Designing an antibody Fv against zebrafish glutaredoxin-related protein 5

The target is the glutaredoxin domain of mitochondrial glutaredoxin-related protein 5 from Danio rerio.

Target sequence: QKNLEEMVKKDKVVVFMKGTPAQPMCGFSNAVVQILRMHGVDNYASYNVLDDQDVRQGIKTFSNWPTIPQVFFNGEFVGGCDILLQMHQSGDLVEELQKLGIRS

Starting Fv, numbered sequentially along each chain: VH: EVQLVESGAEVKKPGSSVKVSCKASGDISDFAYNSWVRQAPGQGLEWMGGIFSLLDIINYAQKFQGRVTITADESTSTAYMELSSLRSEDTAVYYCARWDLLGALSLKNKDDMEVWGQGTTVTVSS VL: QSALTQPASVSGSLGQSVTISCTGSSSDIEDLDFFSWYQQHPGKAPNLMIYDTNRPSGVSNRFSGSKSGNTASLTISGLQAEDEADYYCSSEAYNFVLVFGGGTKLTVL

This is the structural model for those sequences.
């Protein structure tokens, strides 16, 4: 889809997920939402891939990552649920969010 | 390898509560989702709820909402399921199951991706 | 209402193949990423046989899983006496909320 480049740059944090942050539709998407919430990140752009199969398939090709959810920082692909879980546990996520100016 | 050991069998009266424990041992991951599944005599498997302690995610099957409480104590690697207002139809074997989210997400075929306890028989009778 | 429907029983002869189906309500299956299949012998806890369409290590290659549309299938080839058991499918219905099918009793003739 031609606007994926615009979509990933919509916000400092962008999440492609199943459902919405208010109502995640799969556990892996919910995990990403909860990780971000635990780090004080409650306001970010999200796209519910269940609403658009072209976006669902397109973002996998765009990021070269086969699964949902997908997280982007400043338009750059960071990872899916597994990467965010590892970054959360290691402390690396705090550093990345500080670089974005979201956390002090 | 991970092992799950559940608490012993219980005989309960209608209207009471039961609390079943599930202790994990071995190479325990921080990324485990702990589920509770029951099976009444001659019946199928019925998911009751689960907890992912790392992220404070707790879910209950709609049928049990309001009667079931699932908790975990990370310091002892033990999960708990408490079912209140017991009735005769709650007579069942109660299983805990644990699956590692990183194993599932990596698509690796690891032996420890999902592990089950031995089951706890709860009998509700007057 | 159960979201997953399985036949109550299937049978097959030693050495042959059998397929067990698991059909979800049409609206939910296409949105789910994973099905799982479990084998349960009497008096024992269930044992994971197939995660989505993948076979965990230690599970015989006689077991395979597939899915199409709202139906997942477990195929057991080269049937052996020990394959006689109950088989359950499960899926994630919503946000770490799981559901099991009603189970299928496999009889090996």
């Amino acid at each position: 889809q031609k606007n994926l480049e615009e979509m990933v740059k919509k916000d400092k944090v962008v999440v492609f997920m199943k459902g919405t942050p208010a109502q995640p539709m799969c556990g892996f998407s919910n995990a990403v939402v909860q990780i971000l919430r635990m780090h004080g990140v409650d306001n970010y752009a999200s796209y519910n891939v269940l609403d658009d199969q072209d976006v669902r398939q397109g973002i996998k090709t765009f990021s070269n990552w086969p699964t949902i959810p997908q997280v982007f920082f400043n338009g750059e692909f960071v990872g899916g649920c597994d990467i965010l879980l590892q970054m959360h546990q290691s402390g690396d996520l705090v550093e990345e969010l500080q670089k974005l100016g979201i956390r002090s | 390898e991970v092992q799950l050991v559940e608490s012993g069998a219980e005989v309960k009266k209608p209207g009471s509560s039961v609390k079943v424990s599930c202790k994990a041992s071995g190479d325990i991951s921080d990324f485990a989702y702990n589920s509770w599944v029951r099976q009444a005599p001659g019946q199928g498997l019925e998911w009751m709820g689960g907890i992912f302690s790392l992220l404070d995610i707790i879910n209950y099957a709609q049928k049990f909402q309001g009667r079931v409480t699932i908790t975990a104590d990370e310091s002892t690697s033990t999960a708990y399921m408490e079912l209140s207002s017991l009735r005769s139809e709650d007579t069942a074997v109660y299983y805990c199951a644990r699956w590692d989210l990183l194993g599932a997400l990596s698509l690796k075929n690891k032996d420890d991706m999902e592990v089950w306890g031995q089951g706890t028989t709860v009998t509700v009778s007057s | 209402q159960s979201a997953l429907t399985q036949p109550a029983s299937v049978s097959g002869s030693l050495g042959q193949s059998v397929t067990i189906s698991c059909t979800g309500s049409s609206s939910d299956i296409e949105d789910l990423d994973f099905f799982s299949w479990y084998q349960q012998h009497p008096g024992k806890a269930p044992n994971l046989m197939i995660y989505d369409t993948n076979r965990p290590s230690g599970v015989s290659n006689r077991f395979s899983g597939s899915k199409s549309g709202n139906t997942a299938s477990l195929t057991i080839s080269g049937l052996q006496a020990e394959d006689e058991a109950d088989y359950y499918c499960s899926s994630e219905a919503y946000n770490f909320v799981l559901v099991f099918g009603g189970g299928t009793k496999l009889t090996v003739l």

All structures and binding outcomes here are a computer model's predictions about the interface, not measurements.

Round 1. What does heavy-chain Phe31Ala do, given that the phenyl ring rests against target Leu85 and Gln89? Result: the modelled interaction is about the same, and the starting design remains the running best. Alanine keeps only the Leu85 contact. Heavy-chain Leu54 replaces heavy-chain Leu101 against that same target leucine, so local repacking may absorb the change.

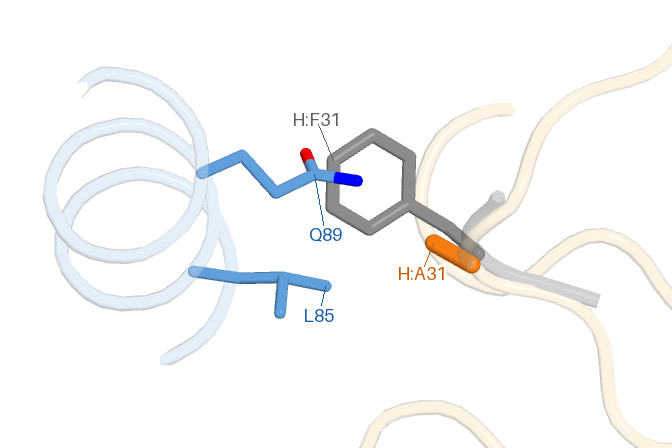
Heavy-chain Phe31Ala beside target Leu85 and Gln89, with the old side chain gray, the new one orange and target residues blue. Only one of the repeated predictions is pictured each time, with dashes for its possible hydrogen bonds; the description keeps to bonds found in a majority of the models.

Round 2. Light-chain Asp33 forms salt bridges with target Lys18 and Arg56. What happens when Asp33Glu lengthens the acid? Result: there is little change in the modelled interaction, and the substitution is not kept. Glutamate holds both bridges and adds one to target Lys60, but light-chain Phe34 loses target Phe28. The gain and loss may cancel.

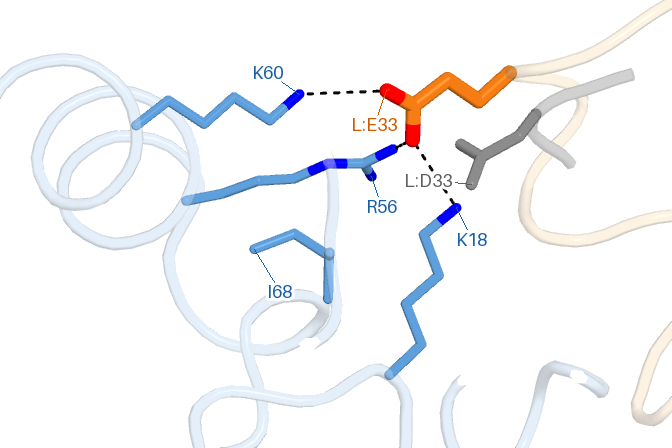
Light-chain Asp33Glu with target Lys18, Arg56, Lys60 and Ile68.

Round 3. How does light-chain Glu30His + Glu92Ile fare? Glu30 has no stable partner, while Glu92 touches target Cys26 and hydrogen-bonds to the backbone of target Gly27. Result: the modelled interaction probably gets weaker, and the running best stands. His30 also finds no partner, and Ile92 lies against target Phe28. The lost hydrogen bond might matter, but the two substitutions cannot be judged separately.

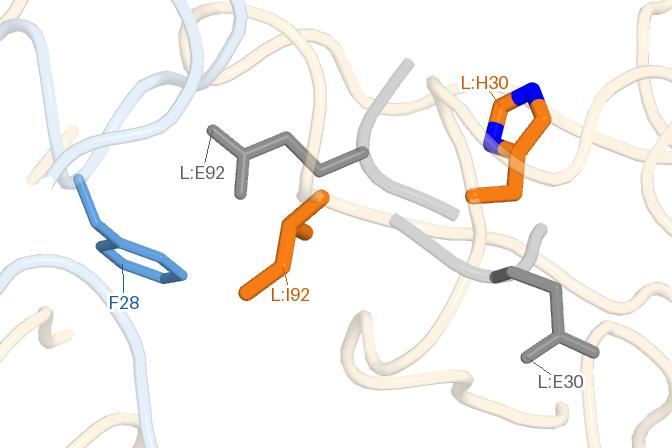
Light-chain Glu30His + Glu92Ile with target Phe28, the old binder overlaid on the new pose.

Round 4. What about light-chain Glu92Val alone, replacing the same glutamate beside target Cys26 and Gly27? Result: the modelled interaction holds roughly level, and valine is not adopted. It makes no lasting contact, though others appear, including light-chain Asp28 against target Arg56. The glutamate's hydrogen bond seems dispensable here, or at least replaceable.

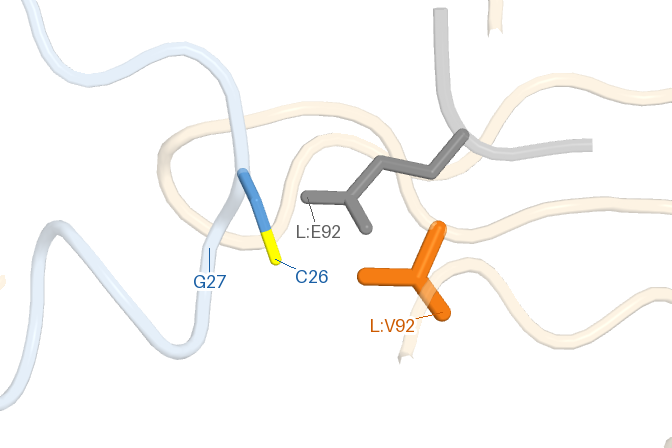
Light-chain Glu92Val with target Cys26 and Gly27.

Round 5. Heavy-chain Leu102 touches target Asp82, and light-chain Phe96 sits against target Gly27. What comes of heavy-chain Leu102Tyr + light-chain Phe96Trp? Result: the modelled interaction gets stronger, making this the running best. Tyr102 leaves Asp82 to touch and hydrogen-bond with target Gln86, while the broader ring of Trp96 covers target Gly27 and Phe28. Either could explain the gain, and this round cannot say which.

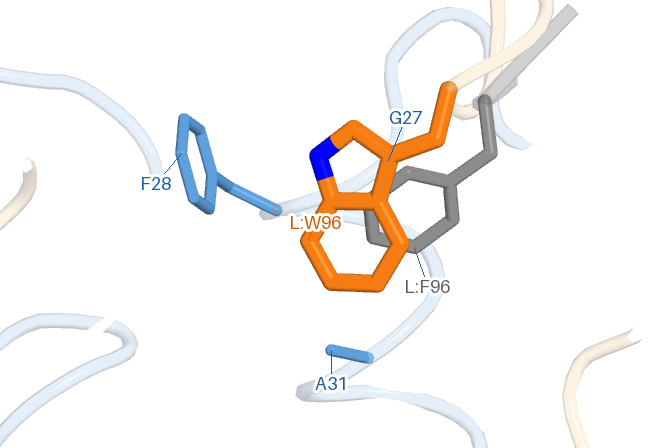
Light-chain Phe96Trp with target Gly27, Phe28 and Ala31.

Round 6. How does this design respond to heavy-chain Phe31Val, where the ring meets target Leu85 and Gln89? Result: the modelled interaction is essentially unchanged, so phenylalanine stays. Valine retains Leu85, and heavy-chain Tyr102 picks up target Leu85 and a hydrogen bond to the backbone of target Gln86, perhaps making up for the ring.

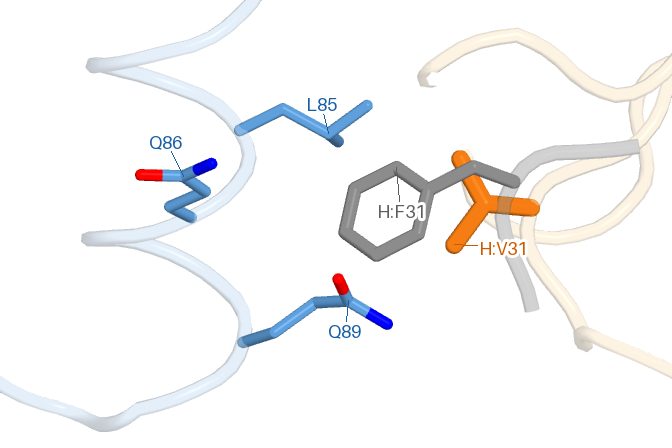
Heavy-chain Phe31Val with target Leu85, Gln86 and Gln89.

Round 7. Heavy-chain Tyr102 touches and hydrogen-bonds to target Gln86. What if Tyr102Leu restores the original residue? Result: a stronger modelled interaction, and a new running best. Leucine spans target Asp82 and Gln86, and heavy-chain Leu54 reaches target His88, suggesting that fit matters more here than the hydrogen bond. Only light-chain Phe96Trp now differs from the start, so it earns the credit for the gain in round 5.

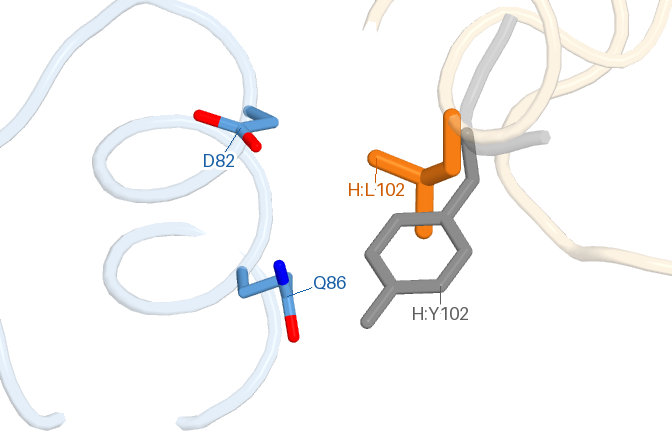
Heavy-chain Tyr102Leu with target Asp82 and Gln86.

Round 8. What does heavy-chain Leu105Tyr do in CDR-H3, where leucine lies against target Phe28, Cys81 and Asp82? Result: the modelled interaction gets stronger, and the substitution joins the running best. Tyrosine keeps those contacts and extends to target Trp65, Thr67, Ile68, Pro69 and Gly80. It hydrogen-bonds to Trp65, Thr67 and the backbones of Pro69 and Cys81, and its own backbone also bonds to Thr67. A ring with a polar tip likely suits a site offering both nonpolar surface and hydrogen-bond partners.

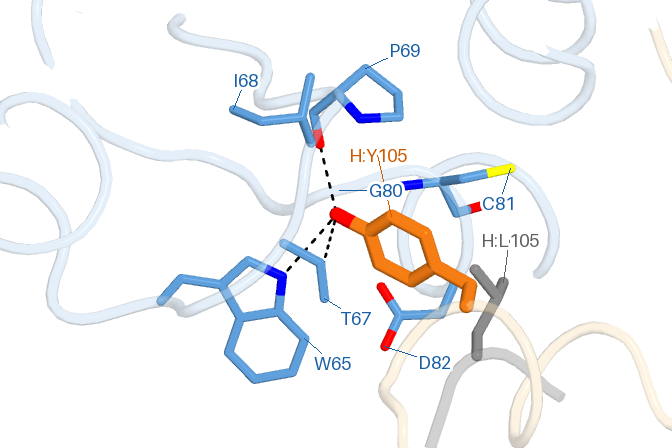
Heavy-chain Leu105Tyr with target Trp65, Thr67, Ile68, Pro69, Gly80, Cys81 and Asp82.

Round 9. Light-chain Tyr51 is a framework residue with no stable target contact. What follows from Tyr51Glu? Result: the modelled interaction gets much weaker, and tyrosine stays. Glutamate makes no steady contact either, but the binder shifts, and heavy-chain Asp30 and Phe31 lose target Gln89. Direct contacts at position 51 do not explain this; the tyrosine may support the binding loops from behind.

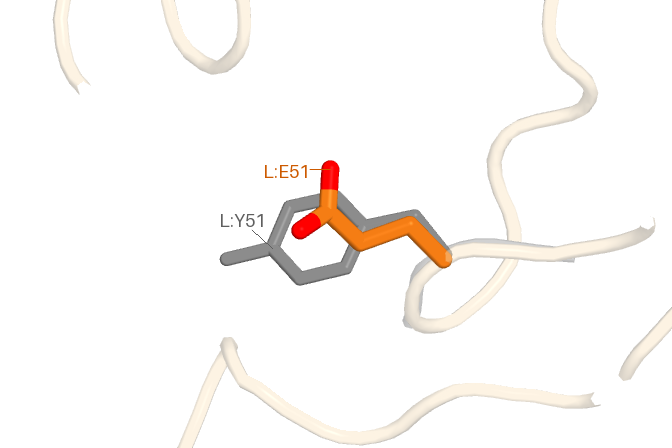
Light-chain Tyr51Glu, the old binder overlaid on the new pose, with no target residue near enough to draw.

Round 10. What is the effect of light-chain Glu92Thr + Asn95Tyr in CDR-L3? Glu92 engages target Cys26 and Gly27, while Asn95 touches target Asn30 and hydrogen-bonds to the target backbone at Pro24 and Cys26. Result: the pair weakens the modelled interaction and is dropped. Thr92 has no steady partner, and Tyr95 keeps Pro24 and Asn30 but loses the Cys26 bond. Reduced backbone bonding may be the cost, though neither substitution is isolated.

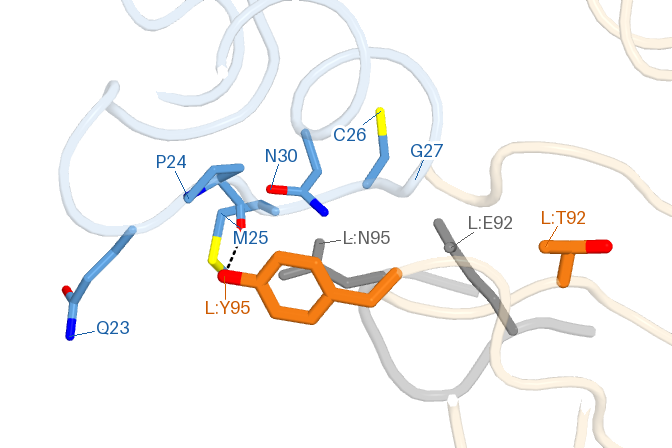
Light-chain Glu92Thr + Asn95Tyr with target Gln23, Pro24, Met25, Cys26, Gly27 and Asn30.

Round 11. Heavy-chain Phe31 now touches target Leu85, Gln86 and Gln89. What does Phe31Val do in this setting? Result: the modelled interaction becomes much weaker, so the running best is unchanged. Valine reaches only Gln89, heavy-chain Leu54 loses target His88, and heavy-chain Leu55 loses target Leu85. This substitution is neutral in round 6, so the intervening changes at heavy-chain 102 and 105 seem to make the interface depend on the ring.

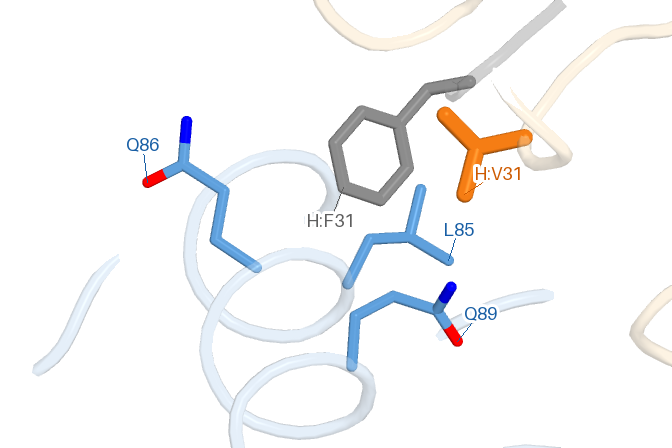
Heavy-chain Phe31Val beside target Leu85, Gln86 and Gln89.

Round 12. What happens when heavy-chain Tyr105Phe removes the hydroxyl from a residue hydrogen-bonded to target Trp65, Thr67, Pro69 and Cys81? Result: the modelled interaction gets weaker, and tyrosine is retained. Phenylalanine makes none of those bonds and touches only target Phe28, Cys81 and Asp82, just as leucine does. The hydroxyl therefore appears to be what seats the ring in the wider site.

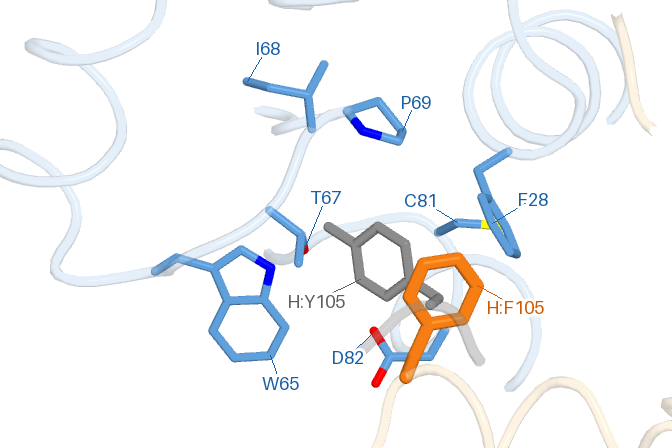
Heavy-chain Tyr105Phe with target Phe28, Trp65, Thr67, Ile68, Pro69, Cys81 and Asp82.

Round 13. Heavy-chain Ser106 touches target Trp65. Light-chain Asp33 now pairs with target Lys18, lies against target Cys26 and Phe28, and bonds to the target backbone at Gly27 and Phe28. How does heavy-chain Ser106Thr + light-chain Asp33Glu fare? Result: a weaker modelled interaction, and neither is kept. Thr106 moves to target Asp82, and Glu33 retains only the salt bridge. The longer acid may no longer fit as it does in round 2, but threonine could also contribute.

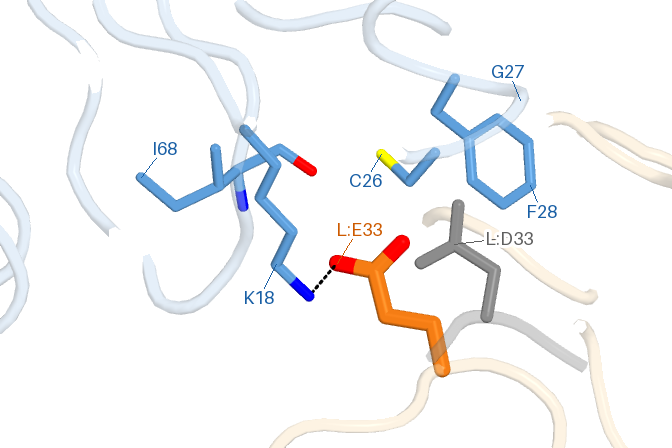
Light-chain Asp33Glu with target Lys18, Cys26, Gly27, Phe28 and Ile68.

Round 14. Heavy-chain Leu107 rests on target Thr67. What does Leu107Tyr bring? Result: the modelled interaction stays about where it is, and leucine remains. Tyrosine touches target Pro66 instead, while heavy-chain Leu101 loses target Phe28. One bulky side chain seems to serve about as well as the other along this target loop.

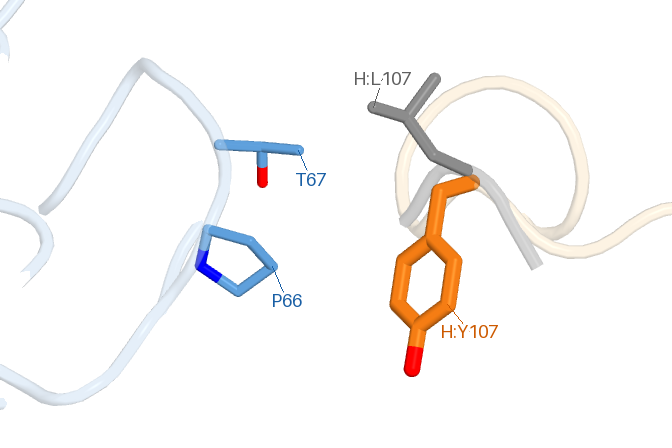
Heavy-chain Leu107Tyr with target Pro66 and Thr67.

Round 15. What about heavy-chain Asp30Lys + light-chain Trp96Phe? The aspartate hydrogen-bonds to target Gln89, and the tryptophan covers target Gly27 and Phe28. Result: the modelled interaction is far weaker, and both are discarded. Lysine only grazes Gln89, and phenylalanine loses Phe28. Undoing the earlier tryptophan gain plausibly contributes, as may the lost hydrogen bond, but their shares are unknown.

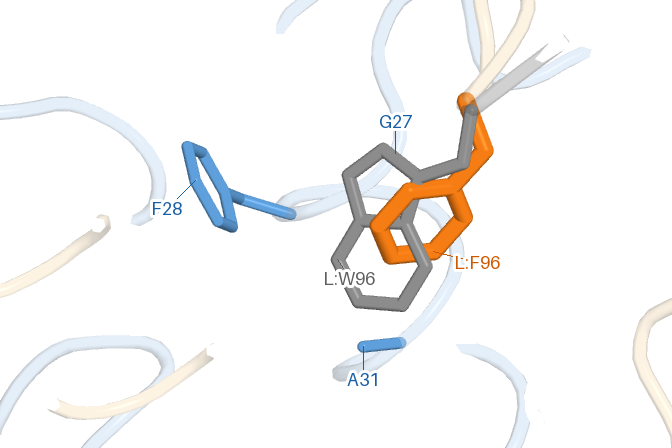
Light-chain Trp96Phe with target Gly27, Phe28 and Ala31.

Round 16. What if heavy-chain Leu107Asn puts a polar amide where leucine meets target Thr67? Result: the modelled interaction weakens, so leucine stays. Asparagine finds no stable partner, and heavy-chain contacts with target Leu85, Gln86 and His88 thin out. Taken with the tolerated tyrosine, this suggests that the position needs a sizeable nonpolar surface.

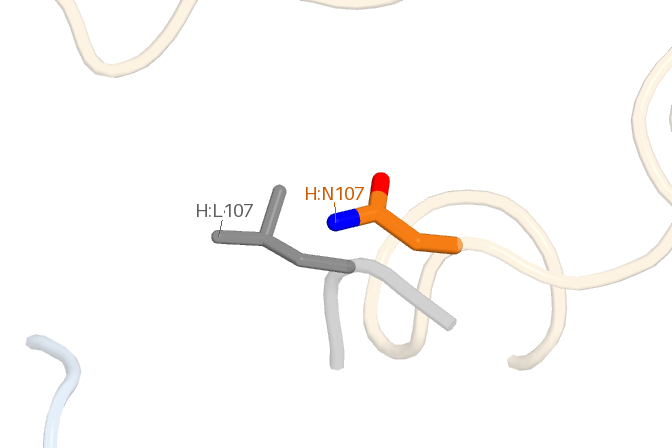
Heavy-chain Leu107Asn, the old binder overlaid on the new pose, with no target residue close enough to show.

Round 17. In CDR-H2, heavy-chain Ser53 has no steady target contact and heavy-chain Asp56 only brushes target Met38. What does Ser53Pro + Asp56Gly do? Result: the modelled interaction gets much weaker, and the pair is set aside. Neither new residue holds the target, the binder shifts, and heavy-chain Phe52 loses target Leu85. Proline restricts a backbone and glycine loosens it, so either or both may reshape the loop.

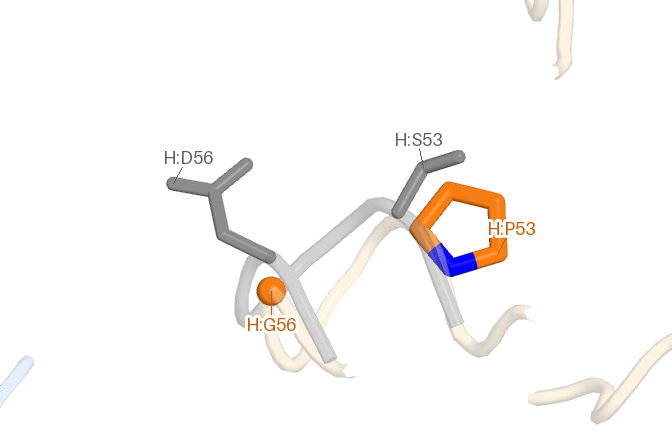
Heavy-chain Ser53Pro + Asp56Gly, the old binder overlaid on the new pose, with no target residue in drawing range.

Round 18. How does light-chain Asp33Met fare, replacing the acid that engages target Lys18 and the stretch from Cys26 to Phe28? Result: the modelled interaction comes out weaker, and aspartate is kept. Methionine makes no lasting contact, likely because its uncharged side chain can neither pair with lysine nor reproduce the hydrogen bonds to the target backbone.

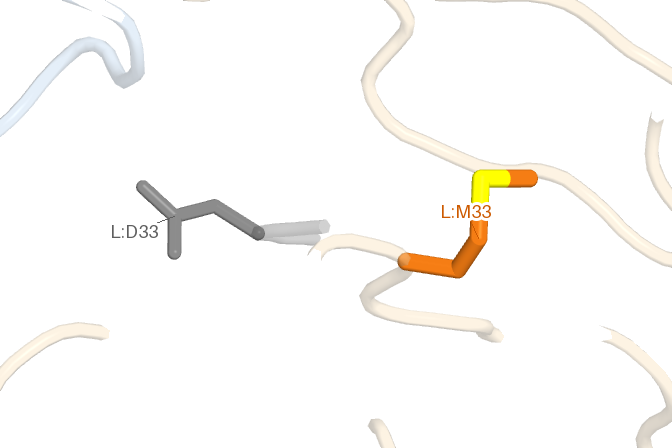
Light-chain Asp33Met, the old binder overlaid on the new pose, with no target residue near enough to appear.

Round 19. What does heavy-chain Phe31Ala do now, with the ring against target Leu85, Gln86 and Gln89? Result: the modelled interaction gets weaker, and the running best stands. Alanine keeps only Leu85, and heavy-chain Asp30 loses its bond to target Gln89. The contrast with round 1 again suggests that the ring's value depends on its surroundings. The contacts do not explain why valine costs more than alanine.

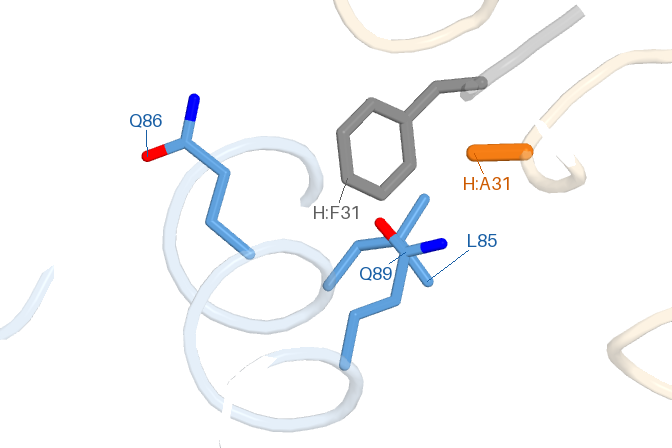
Heavy-chain Phe31Ala with target Leu85, Gln86 and Gln89.

The overall best is the design from round 8, carrying heavy-chain Leu105Tyr + light-chain Phe96Trp. Its modelled interaction is much stronger than the starting design's, and its interface is predicted with confidence.

Final sequence: VH: EVQLVESGAEVKKPGSSVKVSCKASGDISDFAYNSWVRQAPGQGLEWMGGIFSLLDIINYAQKFQGRVTITADESTSTAYMELSSLRSEDTAVYYCARWDLLGAYSLKNKDDMEVWGQGTTVTVSS VL: QSALTQPASVSGSLGQSVTISCTGSSSDIEDLDFFSWYQQHPGKAPNLMIYDTNRPSGVSNRFSGSKSGNTASLTISGLQAEDEADYYCSSEAYNWVLVFGGGTKLTVL

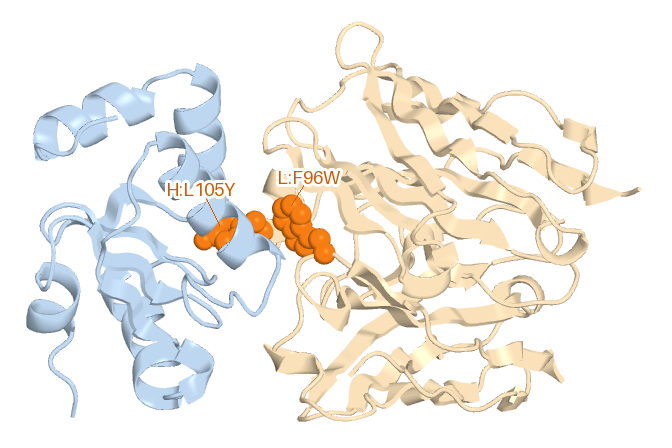
The whole final complex, with the target pale blue, the binder pale orange and the side chains that differ from the start as orange spheres.

What, then, does this target want from a binder? The predictions favor tyrosine at heavy-chain 105, combining a ring against target Phe28 with hydrogen bonds around target Trp65, Thr67, Pro69 and Cys81. They favor tryptophan at light-chain 96, broad enough to cover target Gly27 and Phe28. Nearby they prefer an acid at light-chain 33, where aspartate reaches both target Lys18 and the target backbone, while light-chain Glu92 and Asn95 supply further backbone bonds.

Along the target helix bearing Leu85, Gln86 and Gln89, the favored surface is mostly nonpolar: phenylalanine at heavy-chain 31 and leucine at heavy-chain 102, accompanied by heavy-chain Phe52, Leu54 and Leu55 and a hydrogen bond from heavy-chain Asp30. Heavy-chain 107 does best with a bulky residue such as leucine or tyrosine.

In the final design, the predictions argue against removing the hydroxyl at heavy-chain 105, shrinking heavy-chain 31, putting a small polar residue at heavy-chain 107 or making light-chain 33 nonpolar. They also disfavor glutamate at light-chain framework position 51 and the proline and glycine pair in CDR-H2, although those positions hardly meet the target. A substitution that looks neutral in one design deserves a fresh check once the interface around it changes.